Side-chain changes in a minibinder designed against glutathione transferase

The starting design was a 91-residue minibinder, modelled with its second and third helices, nearby loops and several strands against glutathione transferase. All structures and binding outcomes were computed, and none was tested experimentally.

Target sequence: MLIVHHLGISQSERILWLCEELEIPYQLVRYDRDPETRLAPAEYKALHPFGTAPVIADGDVLLAESGAIVDYIIAKYGNNRFTLKADHPNFADYLFWSHFANGSMVPAMLVDLVANLLAKDMQSENPVVNTLRQRTIRAMDLAEKHLSTNEYFAGSEFTSADIMMVFPLTTMRAFSKLDLGSYPNIRAYLKRIGARSGYQRAMKKGDPDFTPLLD

Starting binder sequence: MTDEEIKKRVKKVAEKHGLKVLAIVIRPKSEENAEPSAAFLAAQFTDDPEEAKKLNKDVKKEIEDSDFDVSPDFKVYIMLEGGTVIIVIVI

Folding the sequences together gives this model.
Amino acid sequence: MLIVHHLGISQSERILWLCEELEIPYQLVRYDRDPETRLAPAEYKALHPFGTAPVIADGDVLLAESGAIVDYIIAKYGNNRFTLKADHPNFADYLFWSHFANGSMVPAMLVDLVANLLAKDMQSENPVVNTLRQRTIRAMDLAEKHLSTNEYFAGSEFTSADIMMVFPLTTMRAFSKLDLGSYPNIRAYLKRIGARSGYQRAMKKGDPDFTPLLD
Amino acid sequence: MTDEEIKKRVKKVAEKHGLKVLAIVIRPKSEENAEPSAAFLAAQFTDDPEEAKKLNKDVKKEIEDSDFDVSPDFKVYIMLEGGTVIIVIVI
């Protein structure tokens, strides 16, 4: 029995969305953040030694890392749906965007959050910090350009690259000042994503009081 | 009371909890995304939520018992990892 431990307003929405797109059975266990402190509950932190979201349990398997969980579910329950095989012409793009989300984009947005909140009062522009902040802009520009000629991140088909990329483009924006006004192709893409019934079900089940940030 | 004076009082509260203070940061609520960013980072970088919650309560009480100028709904966000802490006060 696949158990998905969902921490509200977190990367674990990816796992709910994948399960809904695959239409596979799973048990959802929801955890809310403290309404005053916004801290994850100690119960959630105790699920896995690293103490982060997402976490799944599947029999004797306890697994964290959203990319690893996505690959696990697709291979074990999804019949390799929403992937591209090595001989597909877009296989390299599929790999790039699948790994870009957590390897580059989310970390860049985290550095930007830290720089804006904690280091802002240093009063001087640090060239290293400024260079790292600009990675968020470069990531957005790269995604915007890519989506000018591609319906989805891996081309014409919805894949797990989209499962990985949508979180930083949507929910993570609840925590940053990243505005989509300059990004019409991303906005059009997110409109397509928002129309998917699997996405709608996942967001309603996982965070029913949260309006998805699609624009 | 000045920002530096309230930071000294807040630092002492954290030290009574046995924690080493790395930084105390004060941000106005009017600053774009200050509170959402602080909330996200607190959730991301806290390994002991129960201790962070206890500290949060004591820091809020210290500020409320002072004459430091804050909004009625000011918030405290705690980033606690490995016995060290960063405290963000959104005023």

Binder Phe40, Leu41, Phe45, Met79, Ile86 and Val88 covered a hydrophobic helical surface formed by target Leu110, Leu113, Val114, Leu117, Leu118, Met172 and Phe175. Binder Thr46, Pro49, Lys53, Asn56, Lys75 and Tyr77 met a more polar target stretch, mostly loop, from Asp34 to Lys45. All mutations below were in the binder.

Ala34Val with Pro36Glu was predicted to be a probable wash. Val34 only grazed target Leu117, as alanine had, while the glutamate settled against target Phe175. Losses elsewhere, including the salt bridge from binder Glu31 to target Lys120, may have offset that gain. The starting design remained the running best.

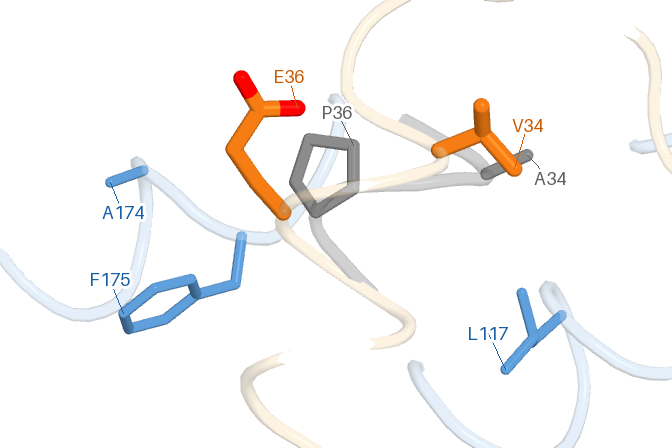
Pro36Glu and Ala34Val near target Leu117, Ala174 and Phe175, with old side chains gray, new ones orange and target residues blue. Each close-up shows one of several predicted models, with close polar atoms joined by dashes; the discussion ignores those that don't recur across predictions.

With Thr46Val and Asn56Leu, predicted binding weakened, and the pair was dropped. Val46 preserved the contact with target Leu39 and the backbone hydrogen bond to target Lys45, and Leu56 still touched target Thr37, although binder Tyr77 no longer did. Such similar contacts left the decline largely unexplained.

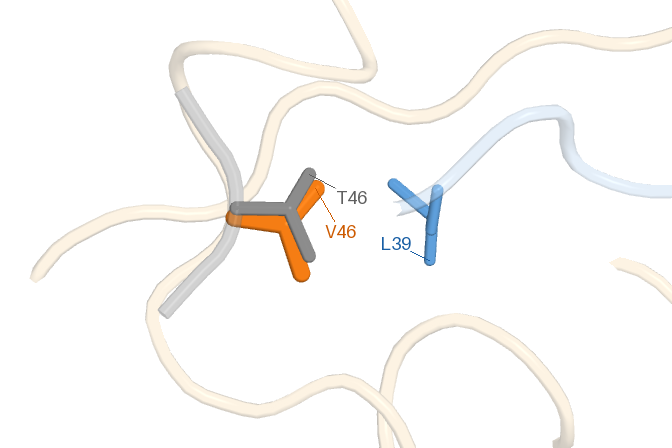
Thr46Val beside target Leu39.

Judged against the running best, the Asn56Lys and Lys75Tyr variant had a looser predicted hold and was discarded. Asn56 had rested on target Thr37, and Lys75 had formed a salt bridge with target Glu36. Tyrosine cannot supply that charge, but the variant could not be placed reliably, so its contacts were unknown.

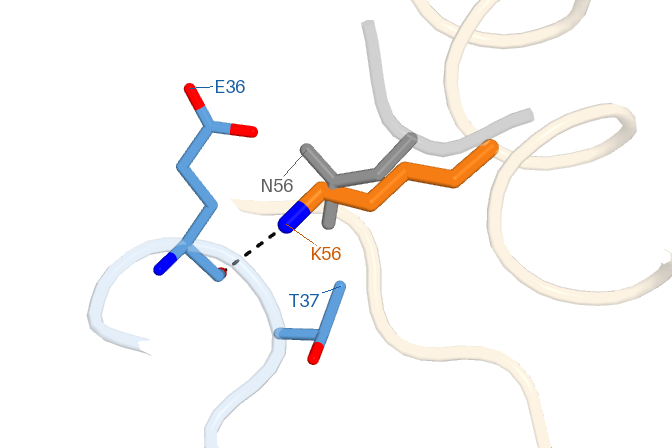
Asn56Lys with target Glu36 and Thr37.

Val25Leu, Asn33Leu and Ser37Ile likely made a looser binder in the model and were not kept. Val25 had brushed target Leu117 and Leu118, while Asn33 and Ser37 had hydrogen-bonded to the target backbone at Ser176 and Phe175. Hydrocarbon side chains cannot make such bonds, a plausible cost, although the variant's placement was too uncertain to confirm it.

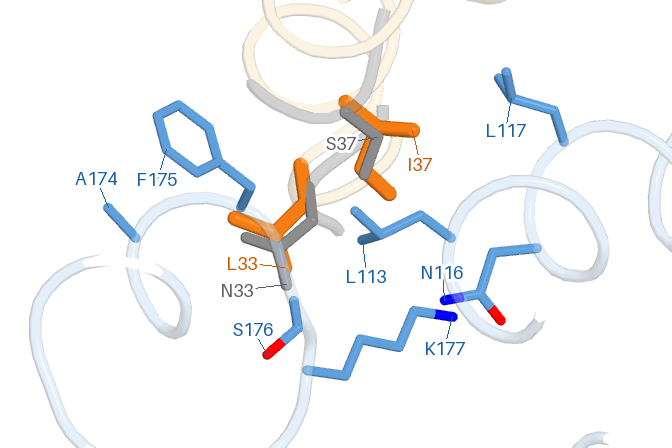
Ser37Ile and Asn33Leu near target Leu113, Leu117, Phe175, Ser176 and Lys177.

According to the model, Arg27Lys with Pro36Val likely diminished binding, so neither was retained. Lys27 reproduced arginine's packing and hydrogen bond at target Leu117, and Val36 leaned on target Phe175 more than proline had. However, binder Glu31 lost its salt bridge to target Lys120, and binder Pro49 and Asn56 lost packing, which may have outweighed the gains.

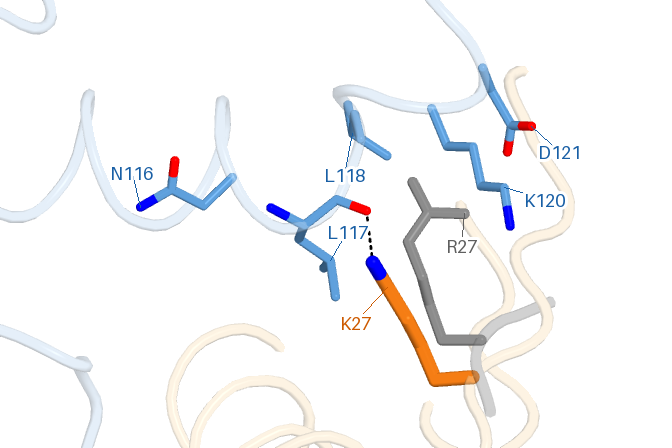
Arg27Lys near target Asn116, Leu117 and Lys120.

Ala43Asp with Tyr77Phe was computed to be a probable improvement and became the running best. Ala43 had scarcely reached the target loop, whereas Asp43 formed a salt bridge with its Arg33, lay against Leu39 and hydrogen-bonded to the backbone of Ala40. Phe77 touched target Thr37 less than tyrosine had. A carboxylate suits a site offering both a positive charge and a backbone amide, though the two mutations were not tested separately.

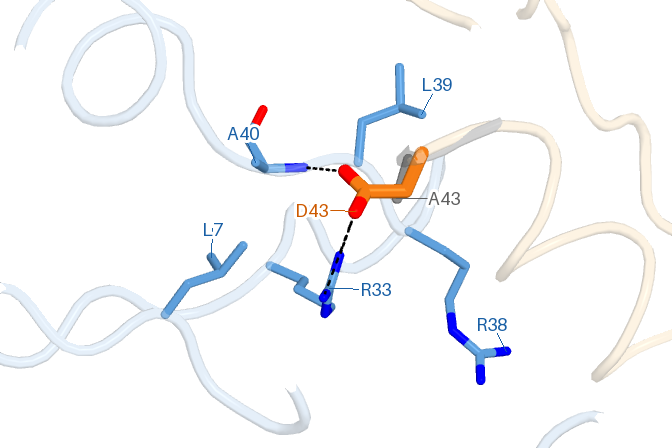
Ala43Asp among target Arg33, Arg38, Leu39 and Ala40.

With Thr46His, modelled binding weakened, and threonine stayed. Histidine still touched target Leu39, but the backbone hydrogen bond to target Lys45 disappeared, as did the packing of binder Pro49 on target Leu39 and binder Lys53 on target Thr37. The larger ring may have displaced this binder loop.

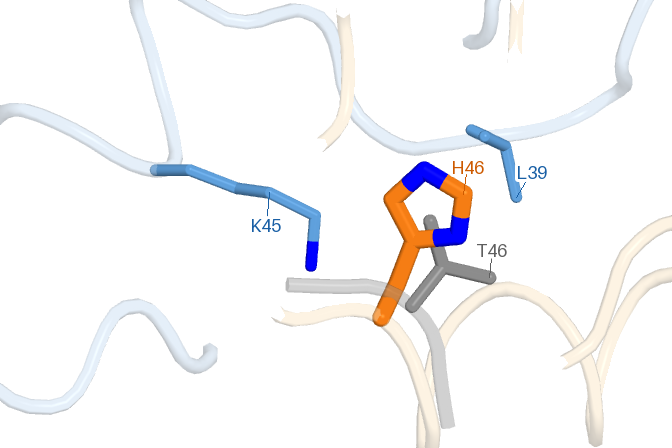
Thr46His beside target Leu39 and Lys45.

Against the running best, the Phe40Leu, Leu41Phe and Thr46Ala variant was predicted to hold more loosely and was set aside. Leu40 kept target Leu113 and Phe175 but fell short of Met172. Phe41 exchanged target Leu113 for Leu118, and Ala46 lacked the backbone hydrogen bond to target Lys45. Either a poorer hydrophobic fit or the missing bond could have been responsible.

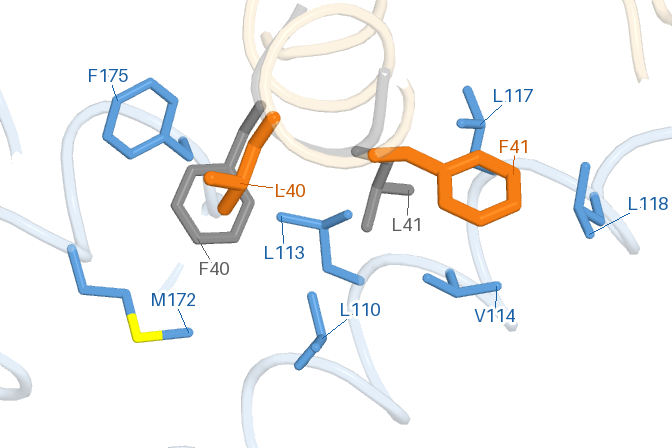
Leu41Phe and Phe40Leu against target Leu113, Val114, Leu117, Leu118, Met172 and Phe175.

Ala23Gln, Pro36Gly and Lys75Arg likely made a tighter binder in the prediction, and all were carried forward. In the running best, neither Ala23 nor Lys75 had engaged the target consistently. Gln23 now hydrogen-bonded to the target backbone at Leu118, and Arg75 did so at Pro35 and Glu36, while Gly36 remained as peripheral as proline. Long hydrogen-bond donors can reach exposed carbonyls, which may explain the gain, as may a new salt bridge from binder Glu32 to target Lys120.

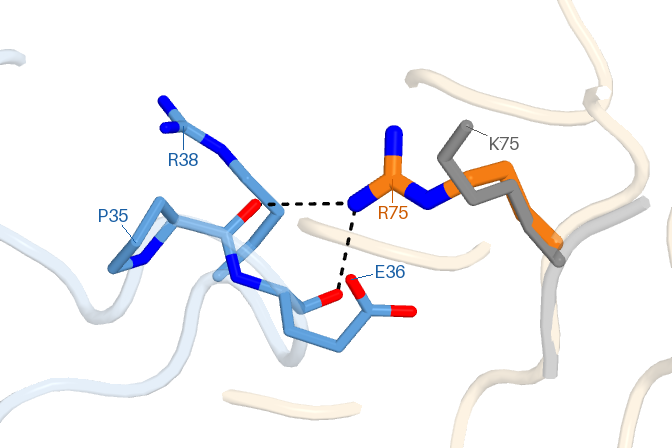
Lys75Arg near target Pro35, Glu36 and Arg38.

The model indicated that Ala34Leu, Ser37Leu and Ala42Asn likely diminished binding greatly, and they were rejected. Leu34 remained marginal, and Asn42 gained contacts with target Thr37 and Leu39. Leu37 lay against target Leu113, Asn116 and Leu117 but gave up serine's hydrogen bonding to target Phe175. Binder Glu31 and Glu32 also lost contacts with target Lys120. The added packing apparently could not compensate.

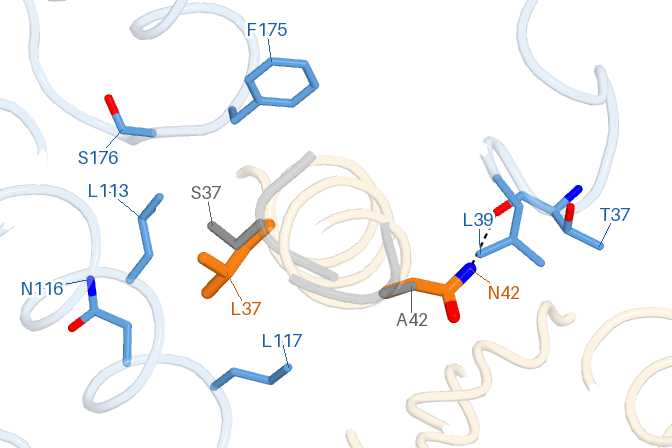
Ser37Leu and Ala42Asn with target Thr37, Leu39, Leu113, Leu117 and Phe175.

Gly36Glu with Asn56Arg was predicted to be a probable impairment and was not adopted. The glutamate, like glycine, hardly met the target. Arg56 retained the contact with target Thr37 and added a salt bridge to target Glu36. Meanwhile, binder Glu32, Asn33 and Ser37 lost polar links to target Lys120, Ala174 and Phe175, respectively, possibly costing more than the new charge pair supplied.

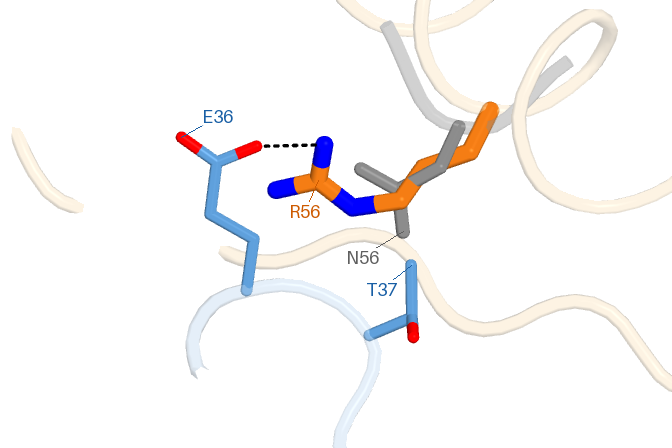
Asn56Arg beside target Glu36 and Thr37.

With Phe45Tyr, expected binding held steady, and phenylalanine was kept. Phe45 had rested on target Leu110, which tyrosine only skimmed, suggesting that close packing there was not critical.

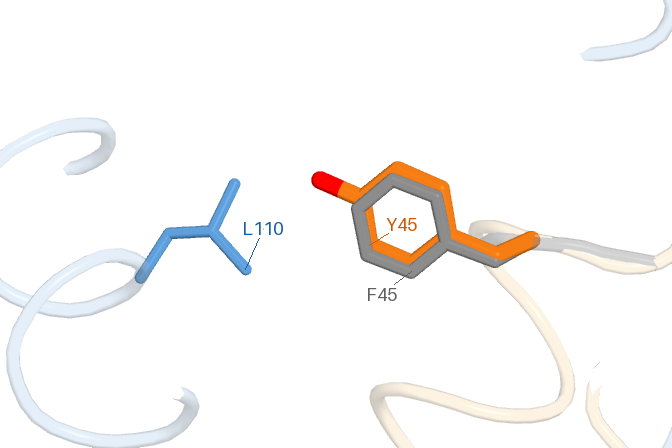
Phe45Tyr beside target Leu110.

Compared with the running best, the Glu32Lys, Ser37Ala and Asp43Ala variant had a far looser computed hold and was abandoned. The charge reversal removed salt bridges to target Lys120 and Lys177. Ala37 lost the hydrogen bonding to target Phe175, and Ala43 lost aspartate's links to target Arg33, Ala40 and Lys45, the last of which had by then become a partner. Polar anchors failed at several sites together, so their shares could not be separated.

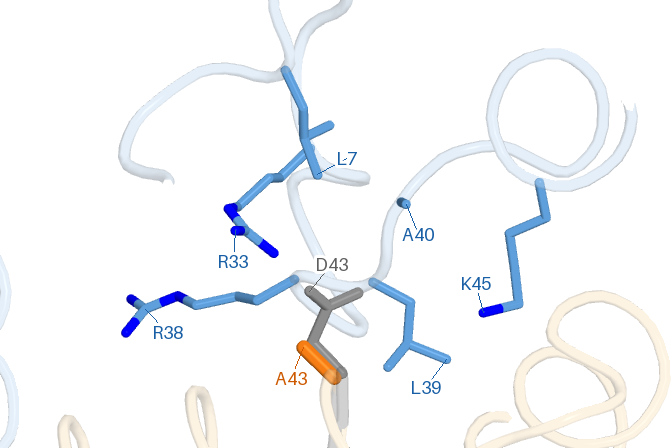
Asp43Ala among target Arg33, Leu39, Ala40 and Lys45.

Ser37Thr likely made the modelled binder tighter and gave a new running best. Threonine preserved both the side-chain and backbone hydrogen bonds to the backbone of target Phe175, and added packing against target Leu113 and Leu117. As the sole mutation, it accounted for the gain, presumably because its methyl group met the leucines while its hydroxyl stayed in use.

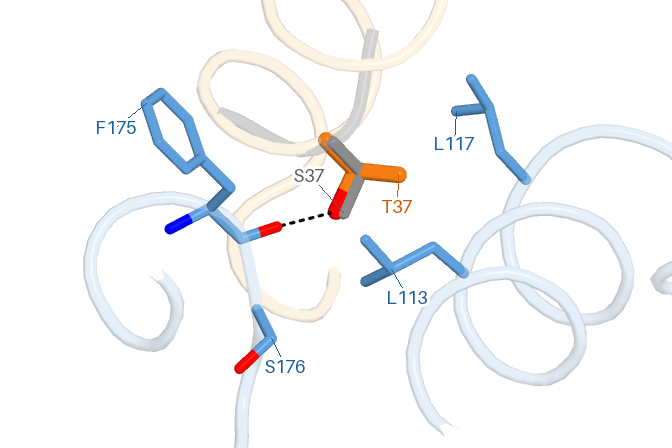
Ser37Thr among target Leu113, Leu117, Phe175 and Ser176.

By the model's account, Thr84Ser likely had no effect on binding, and it was not carried forward. Neither side chain at this third-strand position made lasting contact with the target.

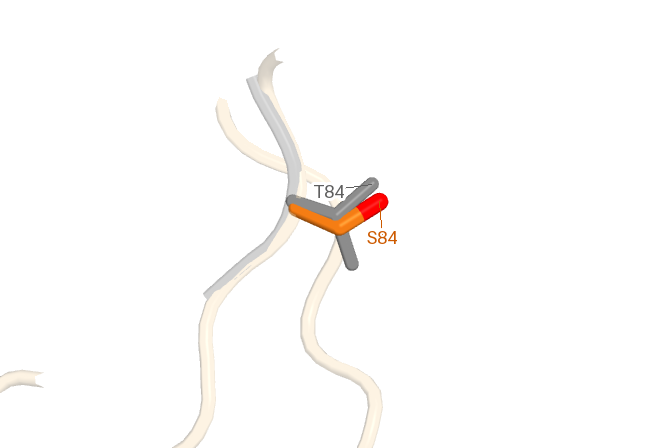
Thr84Ser, with no target residue near enough to be drawn.

The best design overall was the Ser37Thr variant, which also carried Ala23Gln, Pro36Gly, Ala43Asp, Lys75Arg and Tyr77Phe. Its interface was modelled with confidence, and its predicted binding was far better than that of the starting design.

Final binder sequence: MTDEEIKKRVKKVAEKHGLKVLQIVIRPKSEENAEGTAAFLADQFTDDPEEAKKLNKDVKKEIEDSDFDVSPDFRVFIMLEGGTVIIVIVI

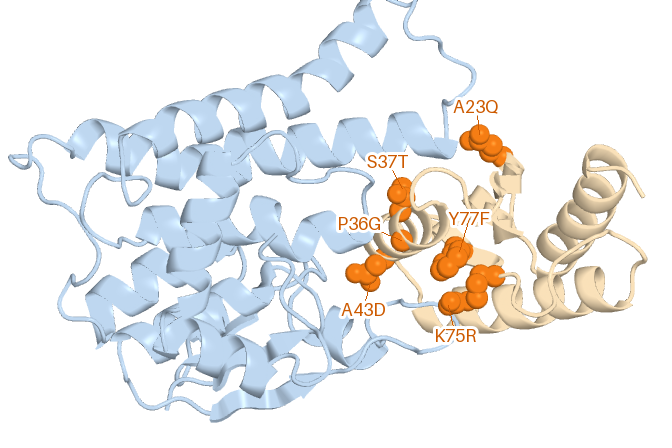
The final complex, with the target pale blue, the binder pale orange and side chains that differ from the start shown as orange spheres.

Taken together, the predictions favored a hydrophobic center flanked by polar side chains that reached the target's backbone and charges. Binder Phe40 and Leu41, supported by Met79, Ile86 and Val88, covered the target's nonpolar helical surface, while position 45 tolerated phenylalanine or tyrosine. Binder position 37 was best served by threonine, which could both bond to target Phe175 and touch the neighboring leucines. Evidence from combined mutations favored aspartate at binder position 43 facing target Arg33 and Lys45, glutamates at 31 and 32 facing target Lys120 and Lys177, and hydrogen-bond donors at 23, 27, 33 and 75 directed at the target backbone.

The predictions disfavored histidine in place of binder Thr46. They also went against combinations that put purely nonpolar side chains at binder position 37, removed the acids at 32 and 43, swapped the residues at 40 and 41, or replaced Asn56. Extra packing was most clearly favored where it left the existing hydrogen bonds intact.